# Minibinder mutations against a Hymenobacter dodecin domain-containing protein

Target, a dodecin domain-containing protein from Hymenobacter: MSTIKKVIEVLASSDKSFEDALQRALTEASTTVQGIKSIYIKDQSCRVRDNKIVEYRITAKISFEVMHRWEPTHAVSPAAAEAPHPSGSATSPENGGGYSG

Starting minibinder: GSRRLTKETARRRFRILRSLMRYITNEGNKKRFMRSFASEAAALLEYAEGSIDEIAELNLEGYREIAREFLPEDAEELVREFEEMLEERKRRQ

The two are predicted to dock like this:
Amino acid sequence: MSTIKKVIEVLASSDKSFEDALQRALTEASTTVQGIKSIYIKDQSCRVRDNKIVEYRITAKISFEVMHRWEPTHAVSPAAAEAPHPSGSATSPENGGGYSG
Amino acid sequence: GSRRLTKETARRRFRILRSLMRYITNEGNKKRFMRSFASEAAALLEYAEGSIDEIAELNLEGYREIAREFLPEDAEELVREFEEMLEERKRRQ
């Protein structure tokens, strides 16, 4: 059994600071994914107007772990597939006793 | 403007920085982020409220603590660079 990491790339900005931009990106990612492990900062830049920084931009890769690439607790809804059938009372040998759940 | 640098604001920025440094995985990446943080903090000195020397010293102390925690081999270099930035900005004031 192997552990798979997924990486999302985010572009974040802030009118306050780089750490604010990155913290907001991390907070938002946390509402969508579980098990965030690391941040790799690809790029940092600023937009300047009248000799003042008006925007702090950061591009970061945020990694997280998934349990298994091909063994989820329950199947996700495939685009064209029906939800898995619960096991019926009748034996269904050709179905191989599909997943419940 | 609406930007203000107080002791409270500086402490908040360091709490955020410390939290992020736990996730940043690469020593070079950590150093780059620390250096950009230093540049931002030095630039914010123009918005300091109260004693500029006190605010600068608080920022230097917070920075030193984080640098020593996450980048111990580079900490004194990073701190020296930040100190120079702060002194330069104080002279502009």

All structures and binding outcomes here were predicted in silico, not measured.

## The binder's loops and second helix

The first candidate combined R3E, T25K and R32K. It outperformed the starting design in silico and became the reference. In the loop between the binder's first two helices, Lys25 still rested against target Ser38 but lacked Thr25's backbone hydrogen bond to target Ile39. Binder position 3 moved from grazing target Tyr56 to grazing Lys16, a plausible partner for glutamate, while position 32 stayed at the edge of target Gln44. No single mutation could be credited.

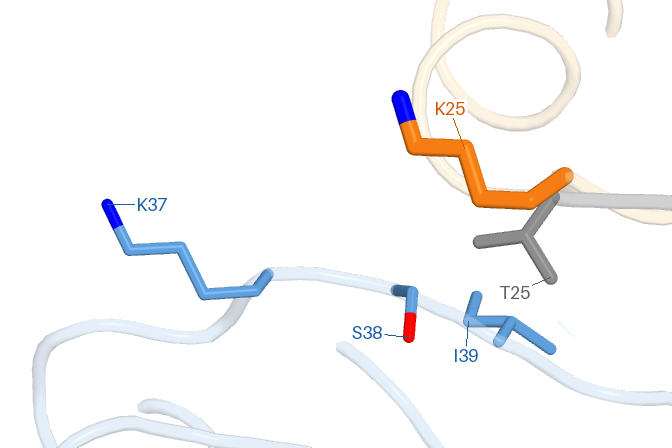
T25K, with the old side chain in gray, the new one in orange, and target Lys37, Ser38 and Ile39 in blue. In every panel, a dashed line is a polar contact in that particular model; some don't hold up in repeat predictions, and the text doesn't count them.

With I16T, E40G and I52V, predicted affinity was lower, and the reference was kept. Binder Glu40, in helix 2, had lain against target Ser17 and Tyr56 and hydrogen-bonded to the Phe18 backbone. Glycine did none of this, and binder Asn26 also lost target Tyr40. Binder Thr16 retained target Glu19 and Gln23, while position 52 had no lasting contact either way.

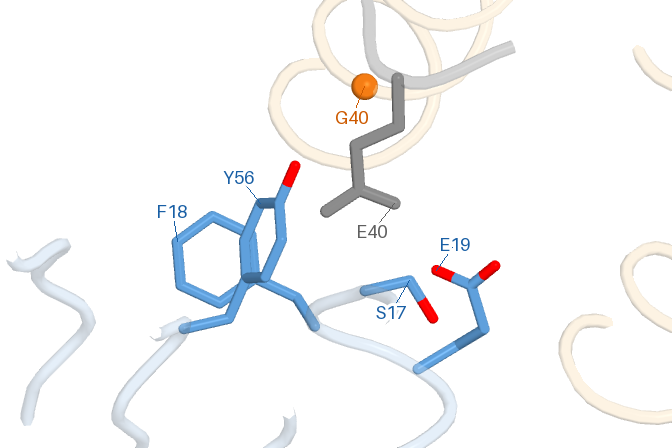
E40G beside target Ser17, Phe18, Glu19 and Tyr56.

S36I with E46T was disfavored by the calculation and set aside. In helix 2, binder Ile36 met target Phe18 and Gln44 but could not reproduce serine's hydrogen bond to Gln44. Binder Phe33 lost touch with that glutamine too, and position 46 stayed off the interface.

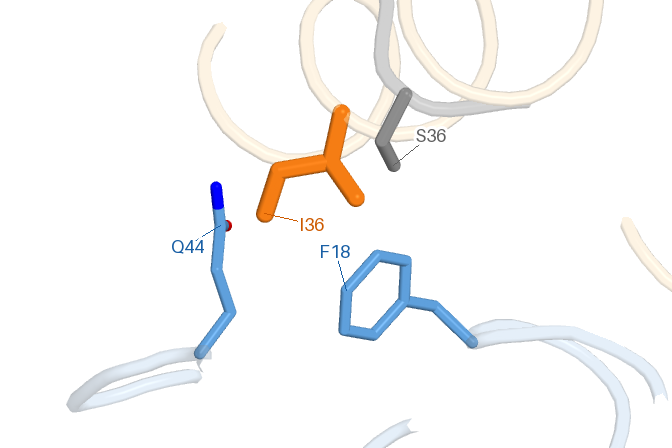
S36I with target Phe18 and Gln44.

## The surface around target Leu22 and Ile41

The candidate carrying L20V, I24V and F33Y had much lower predicted affinity and was dropped. It could not be placed reliably on the target, so only the old contacts offered clues. Binder Leu20 in helix 1 had covered target Glu19, Leu22 and Gln23, and binder Ile24 in the loop had met target Ile39 and Ile41. From helix 2, binder Phe33 had spanned a patch including target Phe18, Leu22 and Ile41. Shortening two side chains and adding a hydroxyl may have spoiled this largely nonpolar cluster.

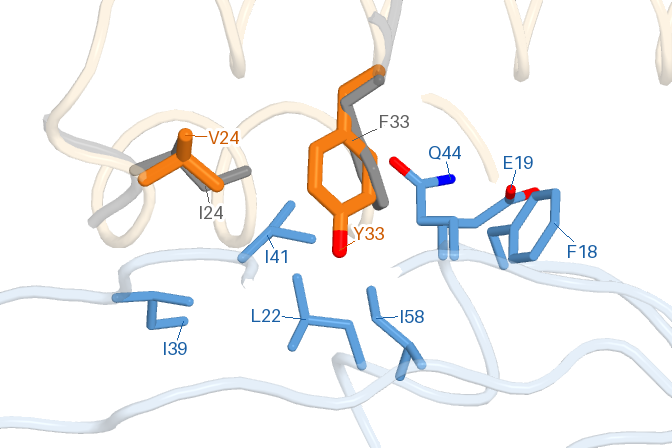
F33Y and I24V overlaid on the reference pose, near target Phe18, Leu22, Ile39 and Ile41.

L20M, K25R and S36E together underperformed by a wide margin in silico, leaving the reference unchanged. No dependable complex emerged. Methionine kept binder position 20 nonpolar but changed its shape, arginine enlarged the residue beside target Ser38, and glutamate put a charge where serine had met target Phe18 and Gln44. Any of these might have contributed.

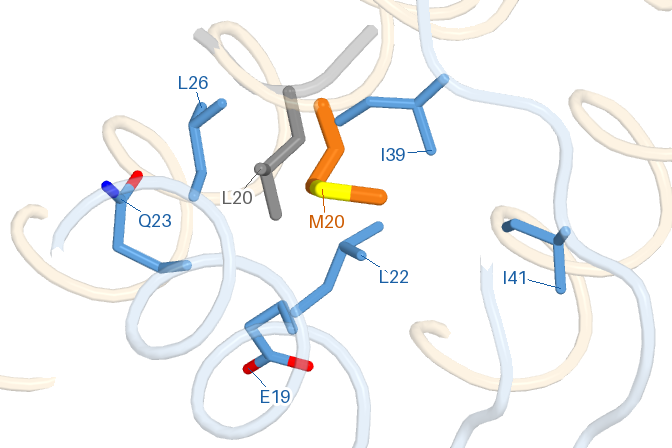
L20M superimposed on the reference pose, with target Glu19, Leu22, Gln23 and Leu26.

Next came L20Y, N26R and E40G, which the calculation strongly disfavored, so none was kept. The binding mode was uncertain. Tyrosine may have been too bulky for leucine's place against target Leu22, but the candidate also replaced binder Asn26, which had touched target Tyr40, and removed the binder's Glu40 side chain.

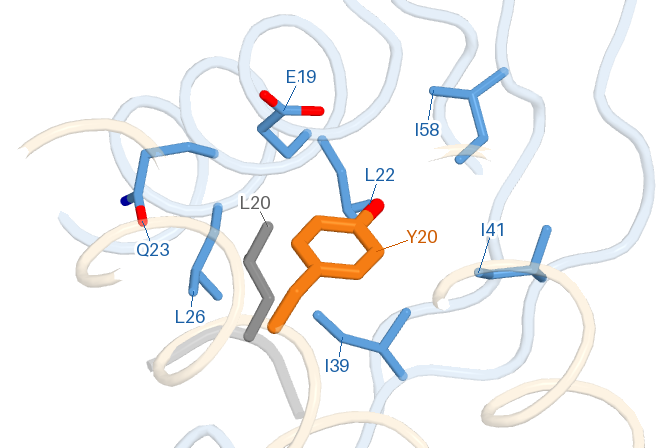
L20Y laid onto the reference pose, among target Leu22, Leu26, Ile39 and Ile41.

For L20Q, I24T and E40K, predicted affinity fell far below that of the reference, which stayed in place. With no trustworthy geometry, one inference was that polar residues at binder positions 20 and 24 poorly suited target Leu22, Ile39 and Ile41. Binder Lys40 removed a like-charge pairing with target Glu19, but its side chain could not accept a hydrogen bond from the target's Phe18 backbone.

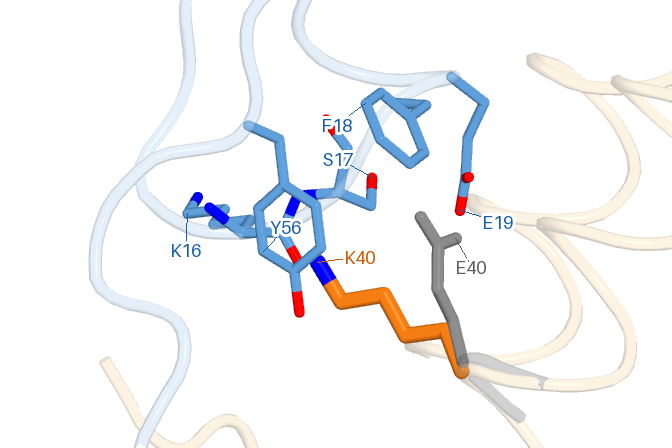
E40K mapped onto the reference pose, near target Ser17, Phe18, Glu19 and Tyr56.

G1V, L20F and K32I were heavily disfavored by the calculation and discarded. The complex was not predicted with confidence. Binder Gly1 had only brushed target Asp15 and Lys16, and binder Lys32 had only brushed target Gln44. That made the rigid ring at binder position 20 the likeliest cause, although it was not isolated.

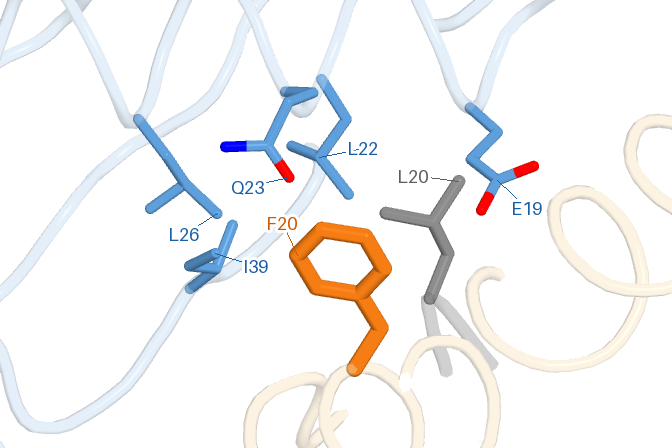
L20F with target Glu19, Leu22, Gln23, Leu26 and Ile39.

## Around target Phe18 and Glu19

Combining S36I, E40G and E46T gave higher predicted affinity, and this candidate became the reference. Binder Ile36 lay against target Phe18 and Gln44, Gly40 just grazed that phenylalanine, and Thr46 stayed clear of the target. Binder Lys32 gained a hydrogen bond to the backbone of target Lys42, while binder Phe33 exchanged target Phe18 and Gln44 for Ile58.

S36I and E46T had underperformed as a pair, so E40G made the difference in this setting, despite belonging to disfavored candidates earlier. Removing a negative charge near target Glu19 may have paid off only when isoleucine offered helix 2 another way to settle.

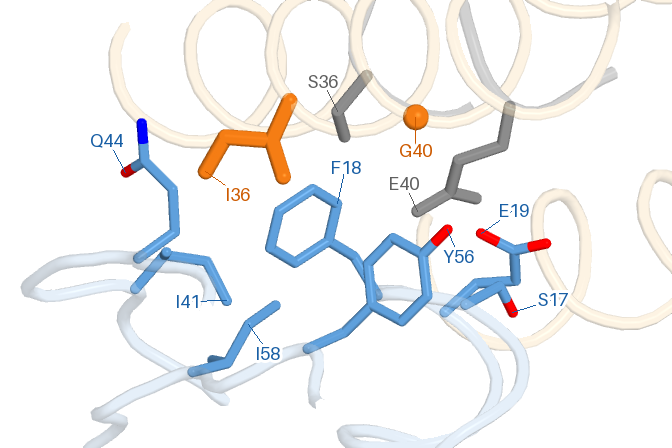
S36I and E40G, with target Phe18, Glu19, Gln44, Tyr56 and Ile58.

R13E, L20K and F37Y greatly underperformed the new reference in silico and were not retained. No reliable placement was found. Binder Arg13 in helix 1 had formed a salt bridge with target Glu19, which glutamate would be expected to repel. The candidate also brought a charge toward target Leu22 and added a hydroxyl to binder Phe37, another neighbor of target Glu19.

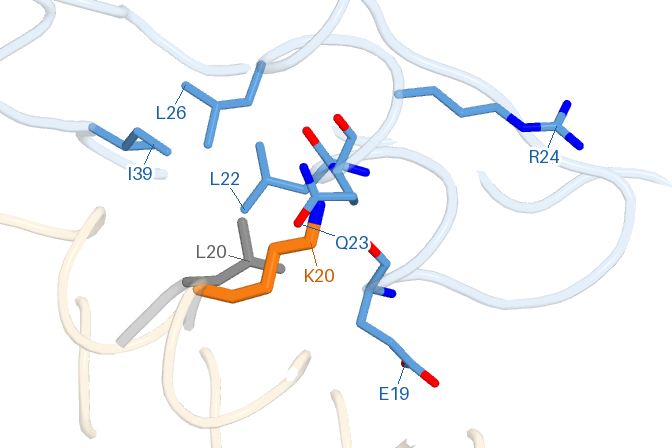
L20K overlaid on the reference pose, beside target Glu19, Leu22, Gln23 and Leu26.

With L20N, I24Y and N26Y, predicted affinity was far lower, and the reference stood. The bound arrangement was unresolved. Asparagine probably gave poor cover to target Leu22, and tyrosine may have crowded the spot where binder Ile24 had met target Ile41. Binder Asn26 had no persistent contact to lose.

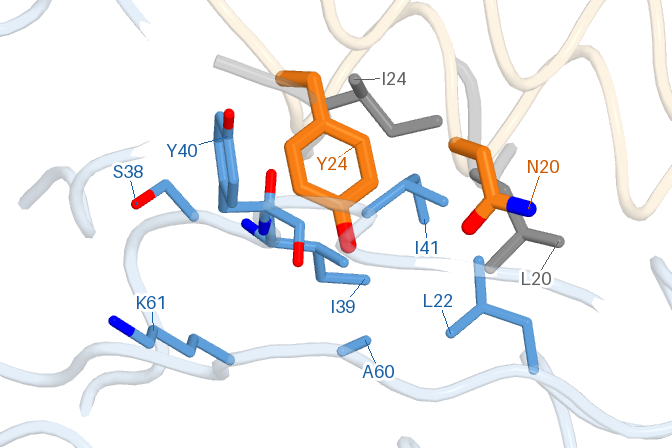
I24Y and L20N placed on the reference pose, with target Leu22, Ile39, Tyr40 and Ile41.

The pair N26E and F37V was favored by the calculation and carried forward as the reference. In helix 2, binder Val37 kept contact with target Glu19 using a much smaller side chain, while binder Glu26 lightly touched target Tyr40. Elsewhere, binder Glu3 settled against target Lys16, and binder Ile36 took over from Phe33 in contacting target Ile58. The gain may have come from this repacking, but the two mutations were not tested separately.

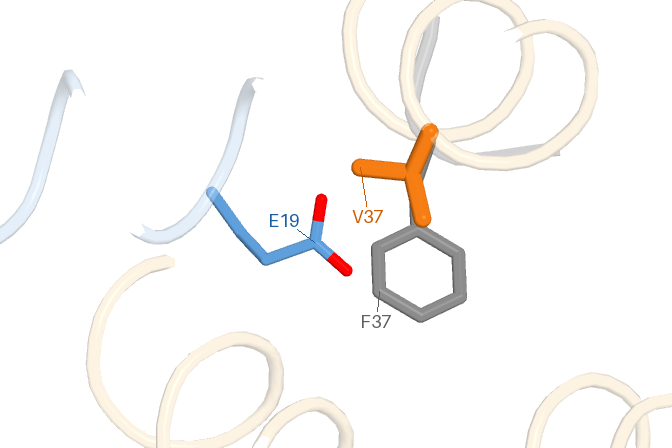
F37V next to target Glu19.

S2P with I16T left predicted affinity about level, so the reference was retained. Near the binder's N terminus, Pro2 still skimmed target Asp15 but no longer Ile53, and the binder's Gly1 backbone gained a hydrogen bond to that aspartate. Binder Thr16 preserved the contacts with target Glu19 and Gln23, suggesting that this polar patch could accommodate either branched side chain.

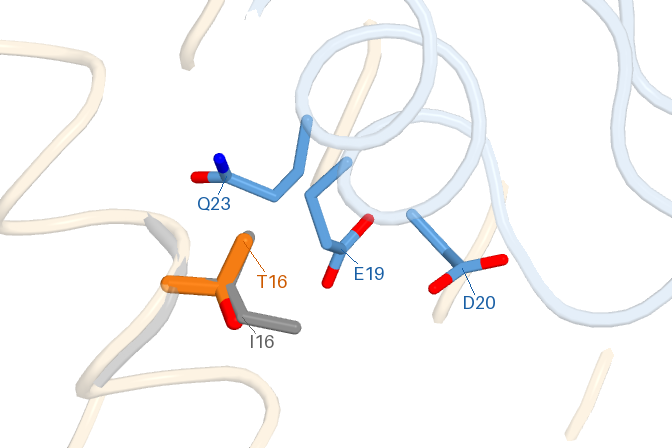
I16T facing target Glu19, Asp20 and Gln23.

## The target's strands and adjoining helix

K32D and Y47S lowered predicted affinity sharply and were rejected. Both helix 2 positions disengaged: binder Asp32 lost the hydrogen bond to the target's Lys42 backbone, and binder Ser47 lost tyrosine's contact with target Lys52. Aspartate cannot donate to a backbone carbonyl as lysine can, and serine has little reach, so either mutation could have been responsible. Binder Ile36 also parted from target Ile58.

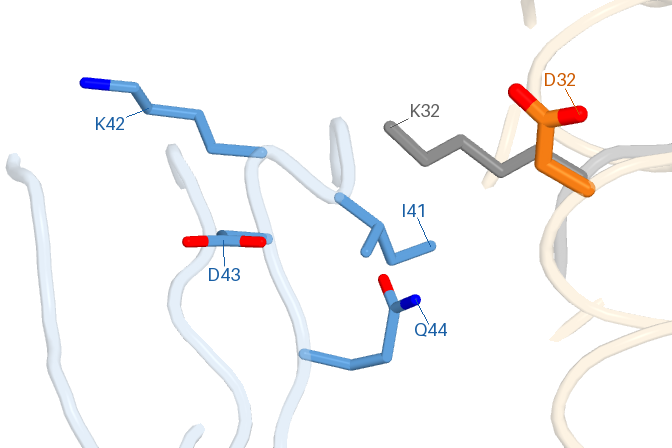
K32D alongside target Ile41, Lys42, Asp43 and Gln44.

A candidate with S2P, T9V and K25H roughly matched the reference in silico and was not adopted. Binder His25 stayed against target Ser38 and added a hydrogen bond to the Lys37 backbone, while binder Pro2 and Val9 made no sustained contact. Binder Tyr23 gained target Ser38, and target Ile58 passed from binder Ile36 back to Phe33. The contacts did not explain why the extra hydrogen bond brought no net gain.

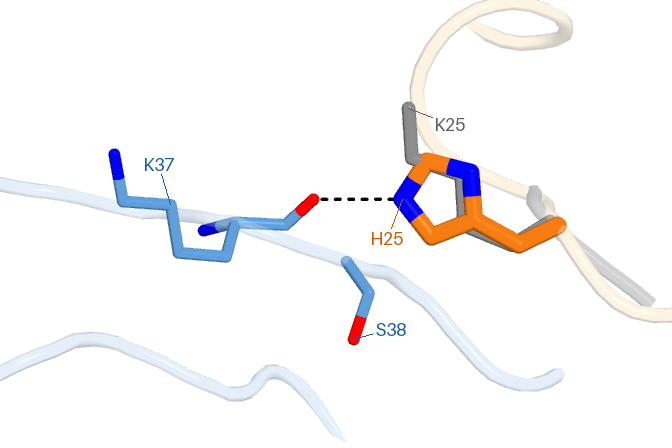
K25H with target Lys37 and Ser38.

L20E, I24K and V37L were strongly disfavored by the calculation, and the reference held. No credible complex was obtained. Charges at binder positions 20 and 24 would have faced target Leu22, Ile39 and Ile41, probably shedding water with little in return. The effect of the larger leucine beside target Glu19 could not be separated out.

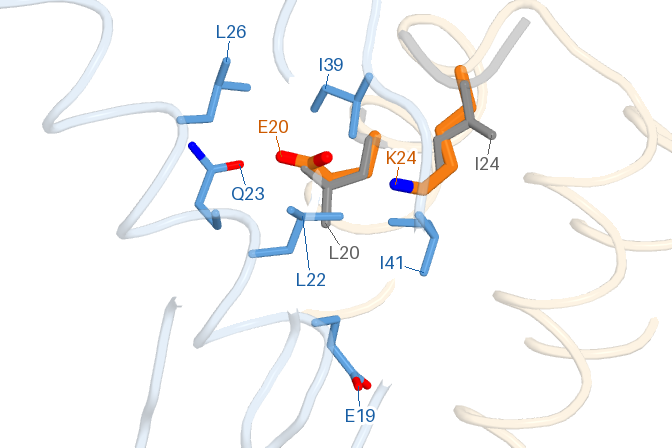
L20E and I24K superimposed on the reference pose, near target Glu19, Leu22, Ile39 and Ile41.

R13K, I36R and S39A underperformed severely in silico and were not carried forward. Binder Lys13 still touched target Glu19 but lacked the salt bridge, suggesting that arginine's reach and geometry mattered beyond its charge. Binder Arg36 kept target Phe18 and Gln44 but ceded Ile58 to binder Phe33, and binder Ala39 gave up a glancing contact with target Phe18. The binder also lost its Lys32 hydrogen bond and its Glu3 contact, so the cause may have been shared.

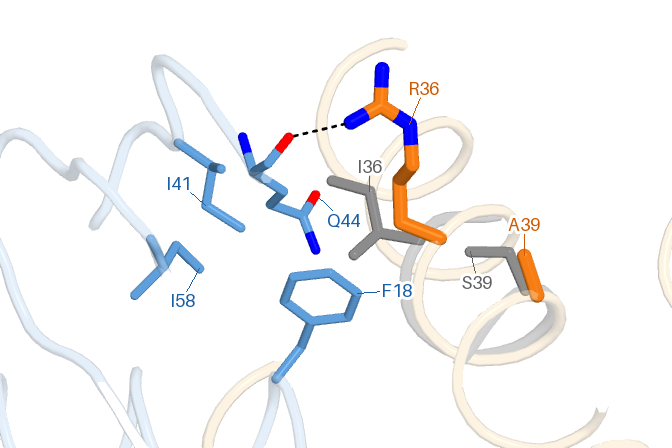
I36R and S39A among target Phe18, Ile41, Gln44 and Ile58.

## The whole interface

The best design was the candidate that added N26E and F37V to R3E, T25K, R32K, S36I, E40G and E46T. Its predicted affinity was far higher than that of the start, and its interface was modelled with confidence.

Final sequence: GSERLTKETARRRFRILRSLMRYIKEEGNKKKFMRIVASGAAALLTYAEGSIDEIAELNLEGYREIAREFLPEDAEELVREFEEMLEERKRRQ

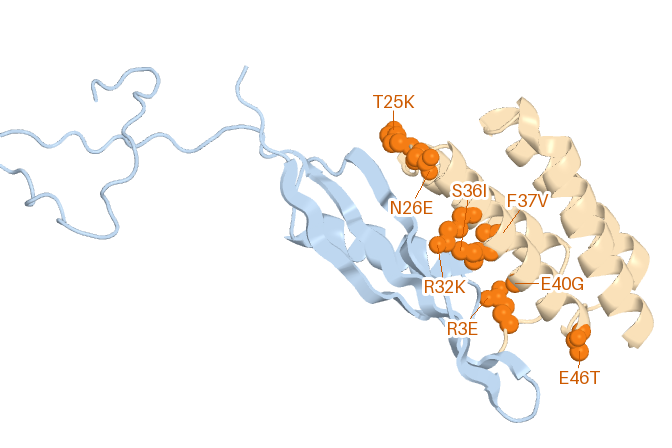
The final complex, with the target in pale blue, the binder in pale orange, and side chains that differ from the start as orange spheres.

The predictions favored a nonpolar center, with binder Leu20, Ile24 and Phe33 covering target Leu22, Ile39 and Ile41. Beside it, binder Tyr23 and Asn29, neither of them mutated, hydrogen-bonded to the backbones of target Ile39 and Ile41, respectively.

Around that center, the favored binder offered arginines at positions 12 and 13 to target Asp20 and Glu19, a long hydrogen-bond donor at 32 to the target's Lys42 backbone, and an aromatic ring at 47 to target Lys52. Near target Phe18 and Glu19, isoleucine at binder position 36 was favored together with glycine at 40, and valine sufficed at 37.

The predictions argued most consistently against replacing binder Leu20. Every candidate that did so fared far worse, whether the substitute was smaller, flexible, aromatic, polar or charged, though each carried other mutations too. With the same caveat, they disfavored changing binder Ile24 or Arg13, placing a charge at position 36, and giving up Lys32 and Tyr47 together.